Client: The target is an archaeal class I flavoprotein chromate reductase.

Target sequence: MENSDIVILGICGSLRKDSYNRVILNAAAESGVEGVKFKFADIGDLPLYNQDLDNNLPEPVKRLKHDIESADALLIVTPEYNRSVPGPLKNAIDWASRPYGKNSFDEKPVAVLGATVGRFVGTALVQYHLRGILAFMNAHLMENPQMFITEVGEKVKDGKLVDEETKEGIKKVVDSLKKWAIRIAIEEDDASEFGL

Starting binder: MARSGLSALEFYFLFVRAIRRALKSKKPSDALFDLRAILKAGGSAESYRKFLRRQREKHPDMRDFLDELLRLVDEEERRRR

This is the structural model for those sequences.
């Protein structure tokens, strides 16, 4: 009973101390969805991926892979750098996919979010790129709801998300990810028993 | 109020997760405390037995452990908590 919570591992794609995407990840962790507990991955101390080390993984890589594998689901909250995945996040993904046959994302429920200061994109392009990457890795990306947070600088005060509509949207994403993780864990033979 | 605020599906998820972790563990008996807690808290005994029997067929090397769990399911069903 002490472990009655769904464990979501939060991963922020930005290394910046004051990233708005860190604020969004923290808001997800504080969203108040019942039965959910957050843990956080650190990707800032990973060396650059090097295939020569596939059979001798650095300790930060082992920690990351363990964190991913032990979580019930992942929430990736990331900025969009140059219309794409930030280098540190892609590096973490590359490490966690290795060695061959030991892909930590295999069968993992995942949701993606992100925030921009501009009016229009809301990290839509990086979320689209991650969809392809995660599909190749046999992760189970939650397709709905999708959320694209724009003008995030106006939604944050004193390092906290204050916009109620955005908070409600994030709570829906977290609640849906909980339900998605449960659904993915159920074997097909049992799915009809629970109306799935 | 026999439930801990969880649906039957949520209890089943927790049970399935705990069994899968135990089957990968070097010391599966460490999971018995958590498994008994889940059984006491709620869920369908028949759903639990169905899953355990399936795991028993898939994992012959773990049959003694899985049979112990089947006994625990029966025991907790009889206690009716």
């Amino acid at each position: 009973m002490e472990n009655s919570d769904i464990v979501i591992l939060g991963i922020c794609g930005s290394l910046r101390k004051d990233s708005y995407n860190r604020v969004i990840l923290n808001a997800a962790a504080e969203s108040g969805v019942e039965g959910v507990k957050f843990k956080f991955a650190d990707i800032g101390d990973l060396p650059l991926y090097n295939q020569d080390l596939d059979n001798n993984l650095p300790e930060p890589v082992k920690r990351l892979k363990h964190d991913i594998e032990s979580a019930d689901a992942l929430l990736i909250v990331t900025p969009e750098y140059n219309r794409s995945v930030p280098g540190p996040l892609k590096n973490a993904i590359d490490w966690a996919s290795r060695p061959y046959g030991k892909n930590s994302f295999d069968e993992k429920p995942v949701a993606v979010l992100g925030a921009t200061v501009g009016r229009f994109v809301g990290t839509a392009l990086v979320q689209y790129h991650l969809r392809g990457i995660l599909a190749f890795m046999n992760a189970h990306l939650m397709e709905n709801p999708q959320m694209f947070i724009t003008e995030v600088g106006e939604k944050v005060k004193d390092g906290k998300l204050v916009d109620e509509e955005t908070k409600e949207g994030i709570k829906k994403v977290v609640d849906s990810l909980k339900k998605w993780a449960i659904r993915i864990a159920i074997e097909e033979d049992d799915a009809s028993e629970f109306g799935l | 109020m026999a439930r801990s605020g969880l649906s039957a599906l949520e209890f089943y998820f927790l049970f399935v997760r705990a069994i899968r972790r135990a089957l990968k563990s070097k010391k599966p008996s460490d999971a018995l405390f958590d498994l008994r807690a889940i059984l006491k808290a709620g869920g369908s005994a028949e759903s639990y037995r169905k899953f355990l029997r399936r795991q028993r067929e898939k994992h012959p090397d773990m049959r003694d452990f899985l049979d112990e769990l089947l006994r625990l399911v029966d025991e907790e069903e009889r206690r009716r908590r």

Consultant: All structures and binding outcomes here are computed, not measured.

Client: The first trial is Q55K, in binder helix 3, where the glutamine only grazes target E187. Would it make the binder better?

Consultant: Probably not; predicted binding looks unchanged. K55 forms a salt bridge with E187, but binder R54 and K58 already pair with that glutamate, so another positive charge may add little. The starting design remains the parent.

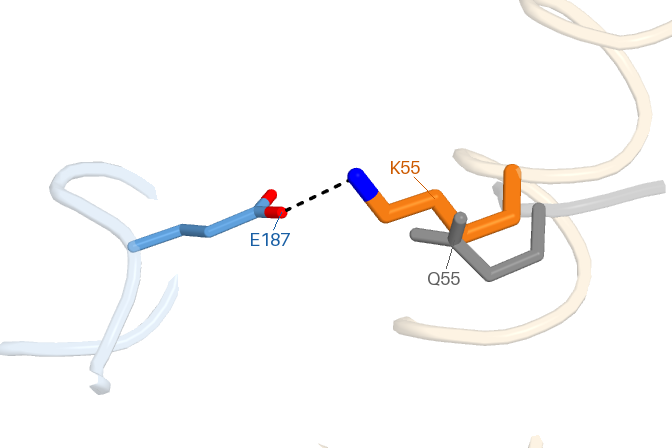
Q55K beside target E187, with the old side chain gray, the new one orange and target residues blue. Each close-up shows one of several predicted models, with close polar atoms joined by dashes; the text follows the consensus of the predictions, so the two can differ.

Client: Next is L9E/E10K/A41L. In binder helix 1, L9 rests against target I182, I186, F194 and L196, and E10 pairs with target K178. A41, in helix 2, brushes target M1. Gain, loss, or wash?

Consultant: A predicted loss, so the parent stays. No reliable bound arrangement emerges. E9 would put a charge in a hydrophobic patch and K10 would face another lysine. Either could hurt, but this trial cannot separate the three edits.

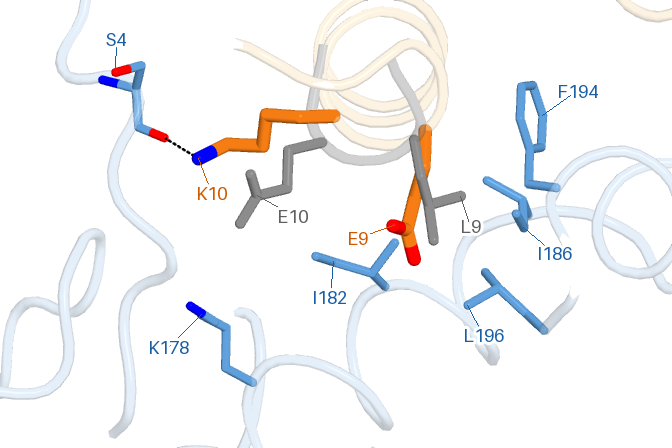
L9E/E10K with target K178, I182, I186, F194 and L196.

Client: Take L9I alone, at that same patch of four hydrophobic target residues. Comment on whether it favors or disfavors binding.

Consultant: It is predicted to do neither. Isoleucine reaches all four, which suggests the patch accepts a differently branched hydrophobic side chain of the same size. The parent keeps L9.

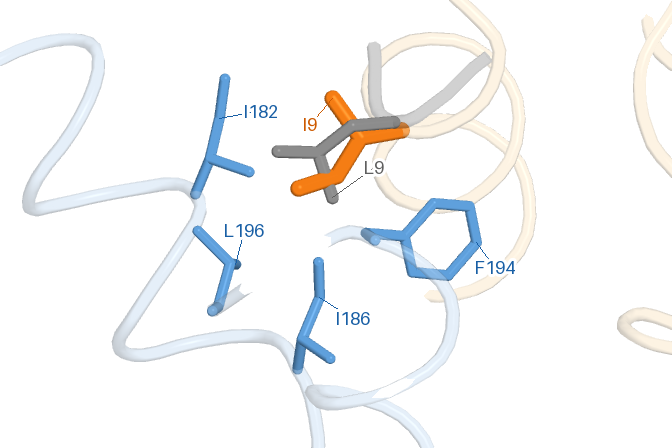
L9I among target I182, I186, F194 and L196.

Client: Does A41E, replacing the alanine that just reaches target M1, reduce affinity?

Consultant: No, predicted affinity stays about as it is. E41 makes no lasting contact with the target, so this position probably lies outside the working interface. The edit is not kept.

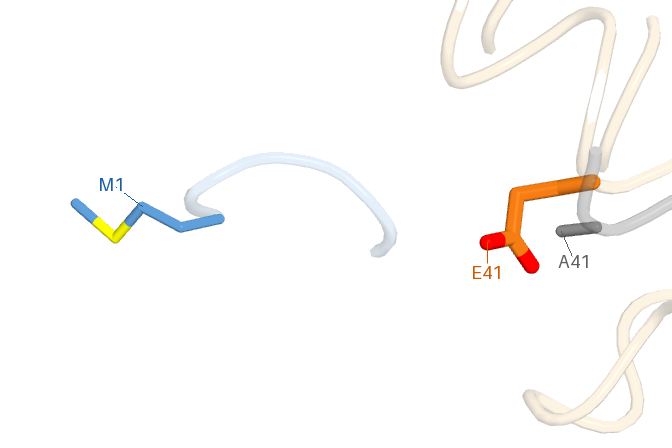
A41E near target M1.

Client: In binder helix 1, Y12 lies against target I186, D190 and F194 and hydrogen-bonds to D190. Would Y12F improve the binder?

Consultant: Probably, yes; predicted binding improves, and this becomes the parent. F12 keeps all three packing partners without the hydrogen bond, and binder R54 now also packs against target D189. The hydroxyl seems dispensable, perhaps because its bond only replaces bonds to water, though the contacts don't settle the cause of the gain.

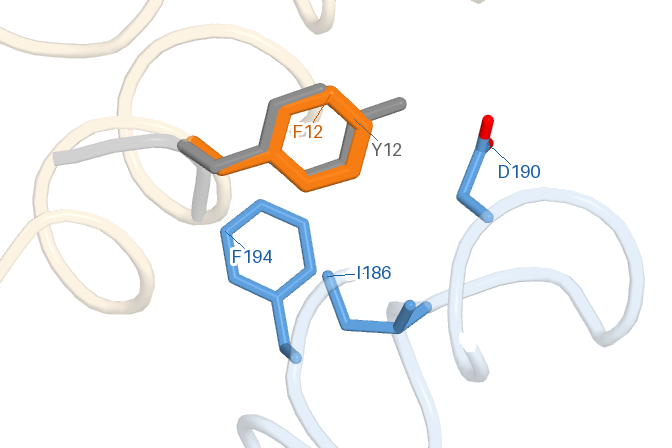
Y12F with target I186, D190 and F194.

Client: Now F12Q, replacing the ring that sits on target I186, D190 and F194. Is that a gain, a loss, or a wash?

Consultant: A wash, by the prediction. Q12 still touches I186 and F194 but not D190, and binder R21 loses its hydrogen bond to the backbone of target S70. Apparently this position needs no aromatic ring, so greater hydrophobicity alone is a poor explanation for the earlier gain. F12 stays.

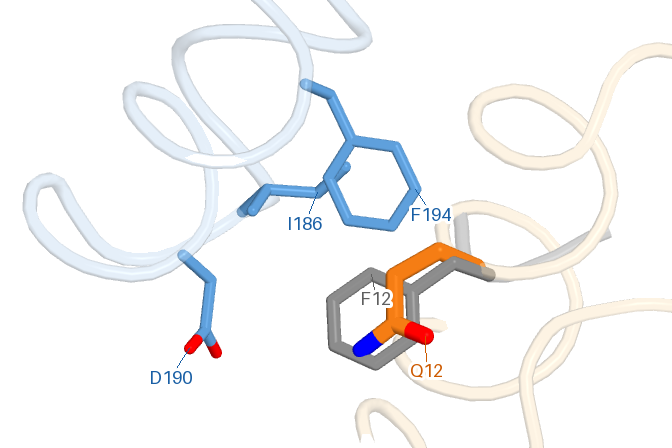
F12Q with target I186, D190 and F194.

Client: R20, in binder helix 1, hydrogen-bonds to the backbone of target A185 and forms a salt bridge with E187. Does R20L favor or disfavor binding?

Consultant: It disfavors binding in the prediction and is dropped. Leucine can make neither polar interaction and scarcely reaches A185. Binder L9 also loses target I186, and R54 its packing on D189. New contacts, from binder A8 to target F194 and binder S44 to target E193, apparently don't compensate.

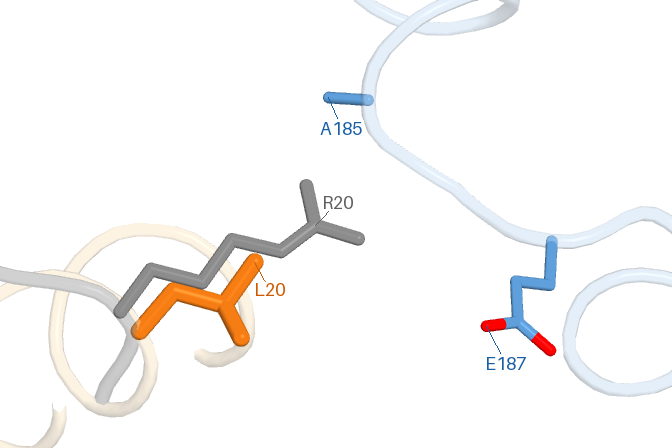
R20L beside target A185 and E187.

Client: F13, also in binder helix 1, packs against target I6, D72, I182 and A185. Does F13V reduce affinity?

Consultant: Yes, predicted affinity falls sharply, and F13 stays. The variant has no dependable bound pose. The phenyl ring bridges a target strand, at I6, and a helix, at I182 and A185; valine is hydrophobic but probably too small to span them.

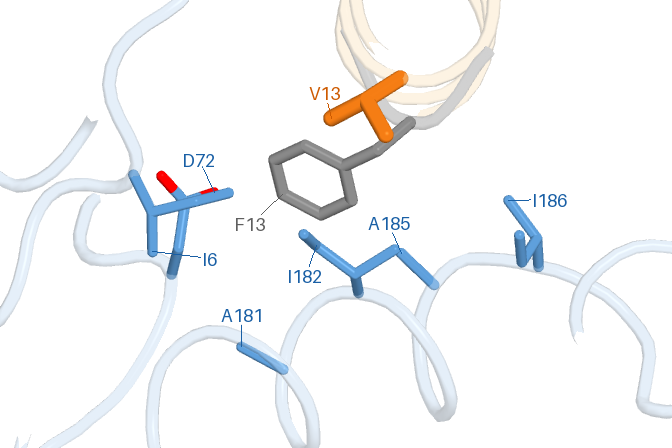
F13V with target I6, D72, I182 and A185.

Client: Would R20Q, at the arginine that holds the target's A185 backbone and E187, make the binder better?

Consultant: Probably not; predicted binding looks worse, and the parent is unchanged. Q20 hardly touches A185, and a new hydrogen bond from the backbone of binder G5 to target E34 doesn't rescue it. With both leucine and glutamine falling short, the site seems to want arginine's reach and positive charge, beyond mere polarity.

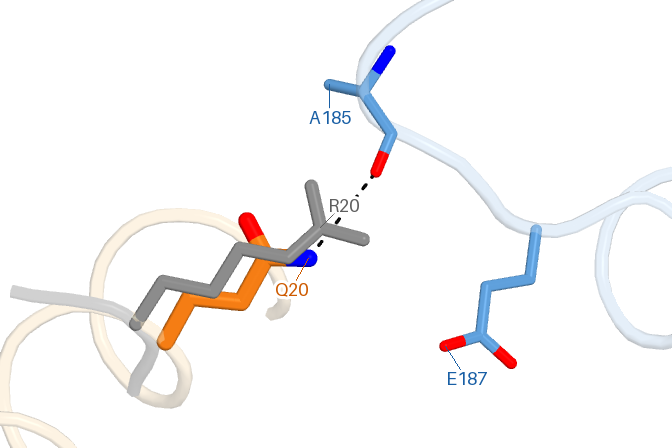
R20Q beside target A185 and E187.

Client: A quick check on F13H, swapping the ring between target I6, D72, I182 and A185: gain, loss, or wash?

Consultant: A large predicted loss, so it is discarded. No bound arrangement can be trusted. Histidine is aromatic but smaller and more polar, so a ring alone is seemingly not enough for this mostly nonpolar pocket.

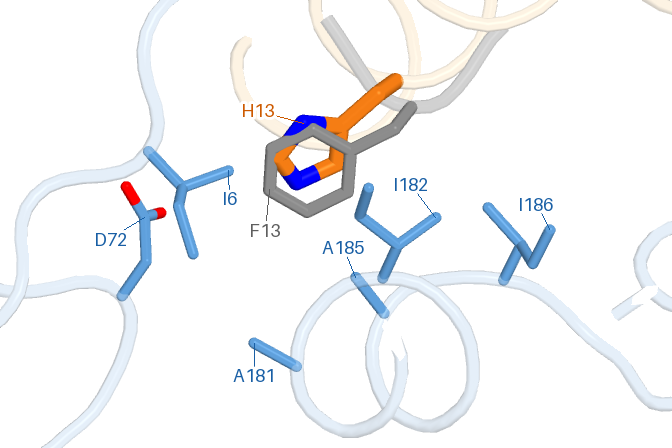
F13H with target I6, D72, I182 and A185.

Client: Comment on F13R, at the phenylalanine whose target neighbors are I6, I182, A185 and the acidic D72. How does it affect binding?

Consultant: It strongly disfavors binding in the prediction, and the parent stands. Again no convincing pose appears. Arginine could in principle pair with D72, but burying its charge among nonpolar residues probably costs more than that would return.

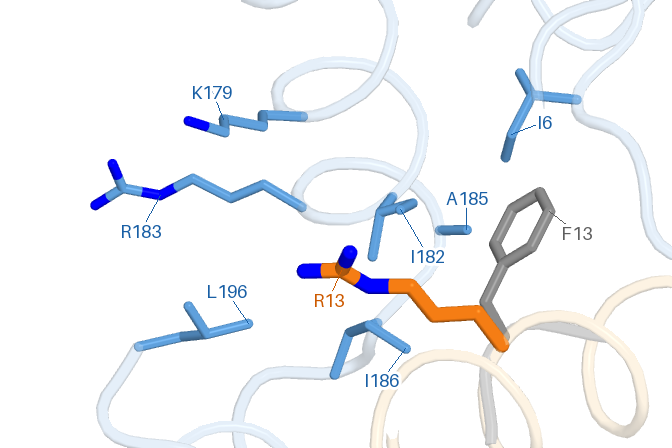
F13R laid onto the parent's pose, with target I6, I182, A185 and I186.

Client: Next door in the binder, L14 packs on S4, in a loop near the target's N-terminus. Does L14F reduce affinity?

Consultant: No, it raises predicted affinity and becomes the parent, alongside Y12F. F14 covers target D5 as well as S4, so the broader ring plausibly lies along more of the loop. Elsewhere, binder R54 gains a salt bridge with target D189, while binder R3 comes close to the like-charged target K178.

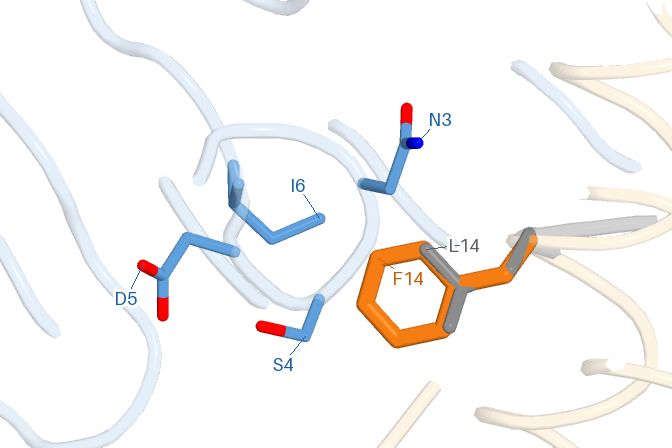
L14F with target N3, S4, D5 and I6.

Client: On this parent, F13 still contacts target I6, D72, I182 and A185. Would F13R make the binder better here?

Consultant: Probably not; predicted binding looks far worse, so F13 is retained. There is still no credible pose. The neighboring F14 apparently cannot make up for a charged side chain in that pocket.

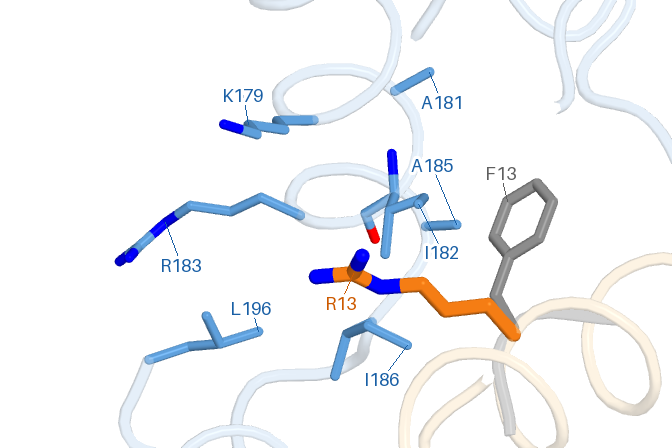
F13R laid onto the parent's pose, with target A181, I182, A185 and I186.

Client: What about F14R, replacing the ring on target S4 and D5: gain, loss, or wash?

Consultant: A heavy predicted loss, and F14 stays. The complex no longer settles into a reliable arrangement, although D5 offers an opposite charge. Since leucine serves and phenylalanine does better, this position probably needs nonpolar bulk against the loop.

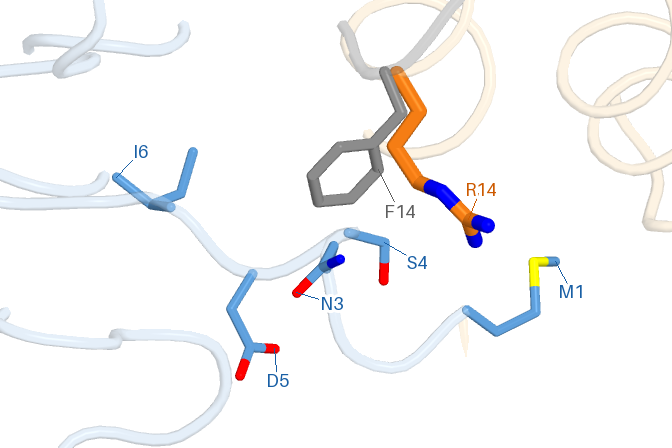
F14R with target N3, S4, D5 and I6.

Client: Binder E10 forms a salt bridge with K178, on a target helix. Comment on whether E10Q favors or disfavors binding.

Consultant: It is predicted to disfavor binding greatly and is not kept. Q10 makes only glancing contact with K178, and binder R3 moving away from that lysine doesn't save it. Glutamine has nearly glutamate's shape, so the negative charge is probably what matters. That fits the loss with L9E/E10K/A41L, without proving its cause.

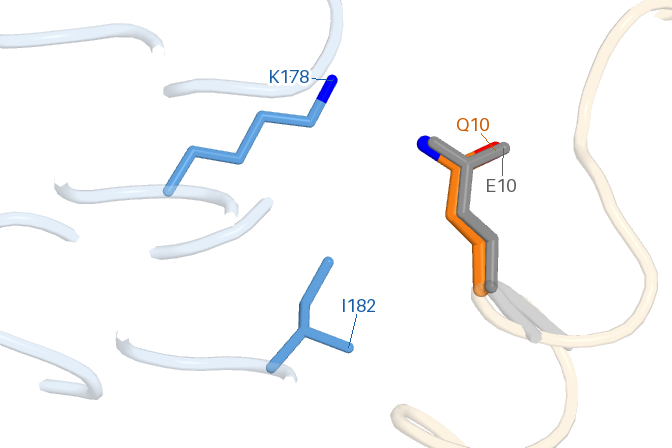
E10Q with target K178 and I182.

Client: Consider R20V/K50Y/R54Y. Binder R20 holds the target's A185 backbone and E187. In helix 3, K50 hydrogen-bonds to the backbone of target D189, and R54 forms salt bridges with E187, D189 and D190. Does the combination reduce affinity?

Consultant: Yes, predicted affinity drops steeply, and the parent stays. No trustworthy pose remains. Removing three positive charges opposite an acidic stretch is the likely reason. Other R20 edits hurt by themselves, however, so the cost of changing K50 or R54 is unknown.

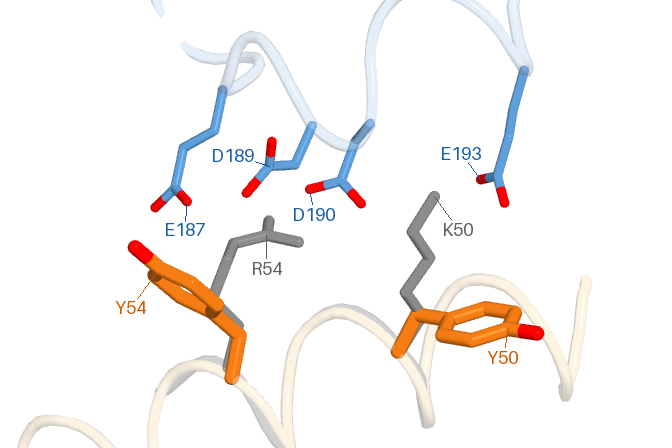
K50Y/R54Y laid onto the parent's pose, with target E187, D189, D190 and E193.

Client: Now R3Y/A8P/Q55K. R3, in the binder's opening loop, hydrogen-bonds to the backbone of target S4, packs on G35 and sits near K178. A8, in helix 1, grazes target F194, and Q55 now hydrogen-bonds to target E187. Would these edits make the binder better?

Consultant: Probably, yes; predicted binding improves, and all three are kept. Y3 packs on target N3 and S4 and hydrogen-bonds to the N3 backbone, while binder D34 also gains contact with N3. P8 still only skims F194. K55 forms a salt bridge with E187 as binder K58 loses its own.

Better packing on the loop and relief of the repulsion with K178 may help, but no single edit can take the credit. Q55K alone made little difference on the starting design.

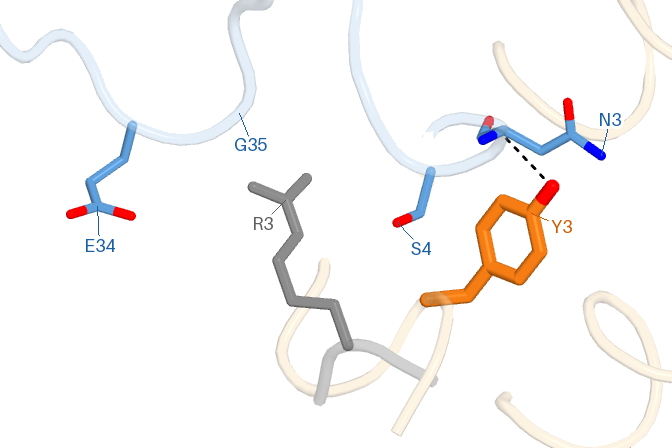
R3Y with target N3, S4, E34 and G35.

Client: Which design comes out best overall?

Consultant: The one carrying R3Y/A8P/Y12F/L14F/Q55K. It is predicted to bind far better than the start, with a confidently modelled interface.

Final binder: MAYSGLSPLEFFFFFVRAIRRALKSKKPSDALFDLRAILKAGGSAESYRKFLRRKREKHPDMRDFLDELLRLVDEEERRRR

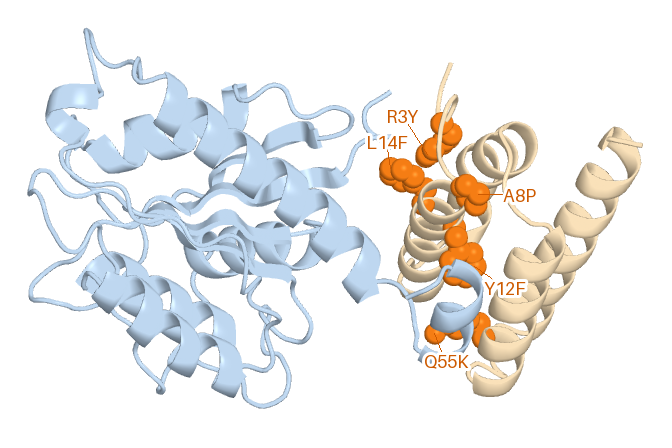
The whole final complex, with the target pale blue, the binder pale orange and side chains that differ from the start as orange spheres.

Client: What does this target want from a binder?

Consultant: The predictions favor a hydrophobic face on binder helix 1, bordered by matched charges. F13 fills the pocket formed by target I6, D72, I182 and A185, and F14 covers target S4, D5 and I6. Position 9 takes leucine or isoleucine against target I182, I186, F194 and L196. Position 12 favors phenylalanine over tyrosine but tolerates glutamine.

Around that face, they favor glutamate at binder position 10 for target K178, and arginine at 20 for the target's A185 backbone and E187. Binder K50, R54 and K55 meet the acidic stretch of target E187, D189, D190 and E193, though their individual worth is unproven. Binder R17 pairs with target D72 but was never varied, and Y3 on the target's N-terminal loop is supported only in combination.

The predictions argue against smaller or polar residues at binder position 13, arginine at 13 or 14, neutralizing E10 or R20, and stripping several positive charges from opposite the acidic stretch.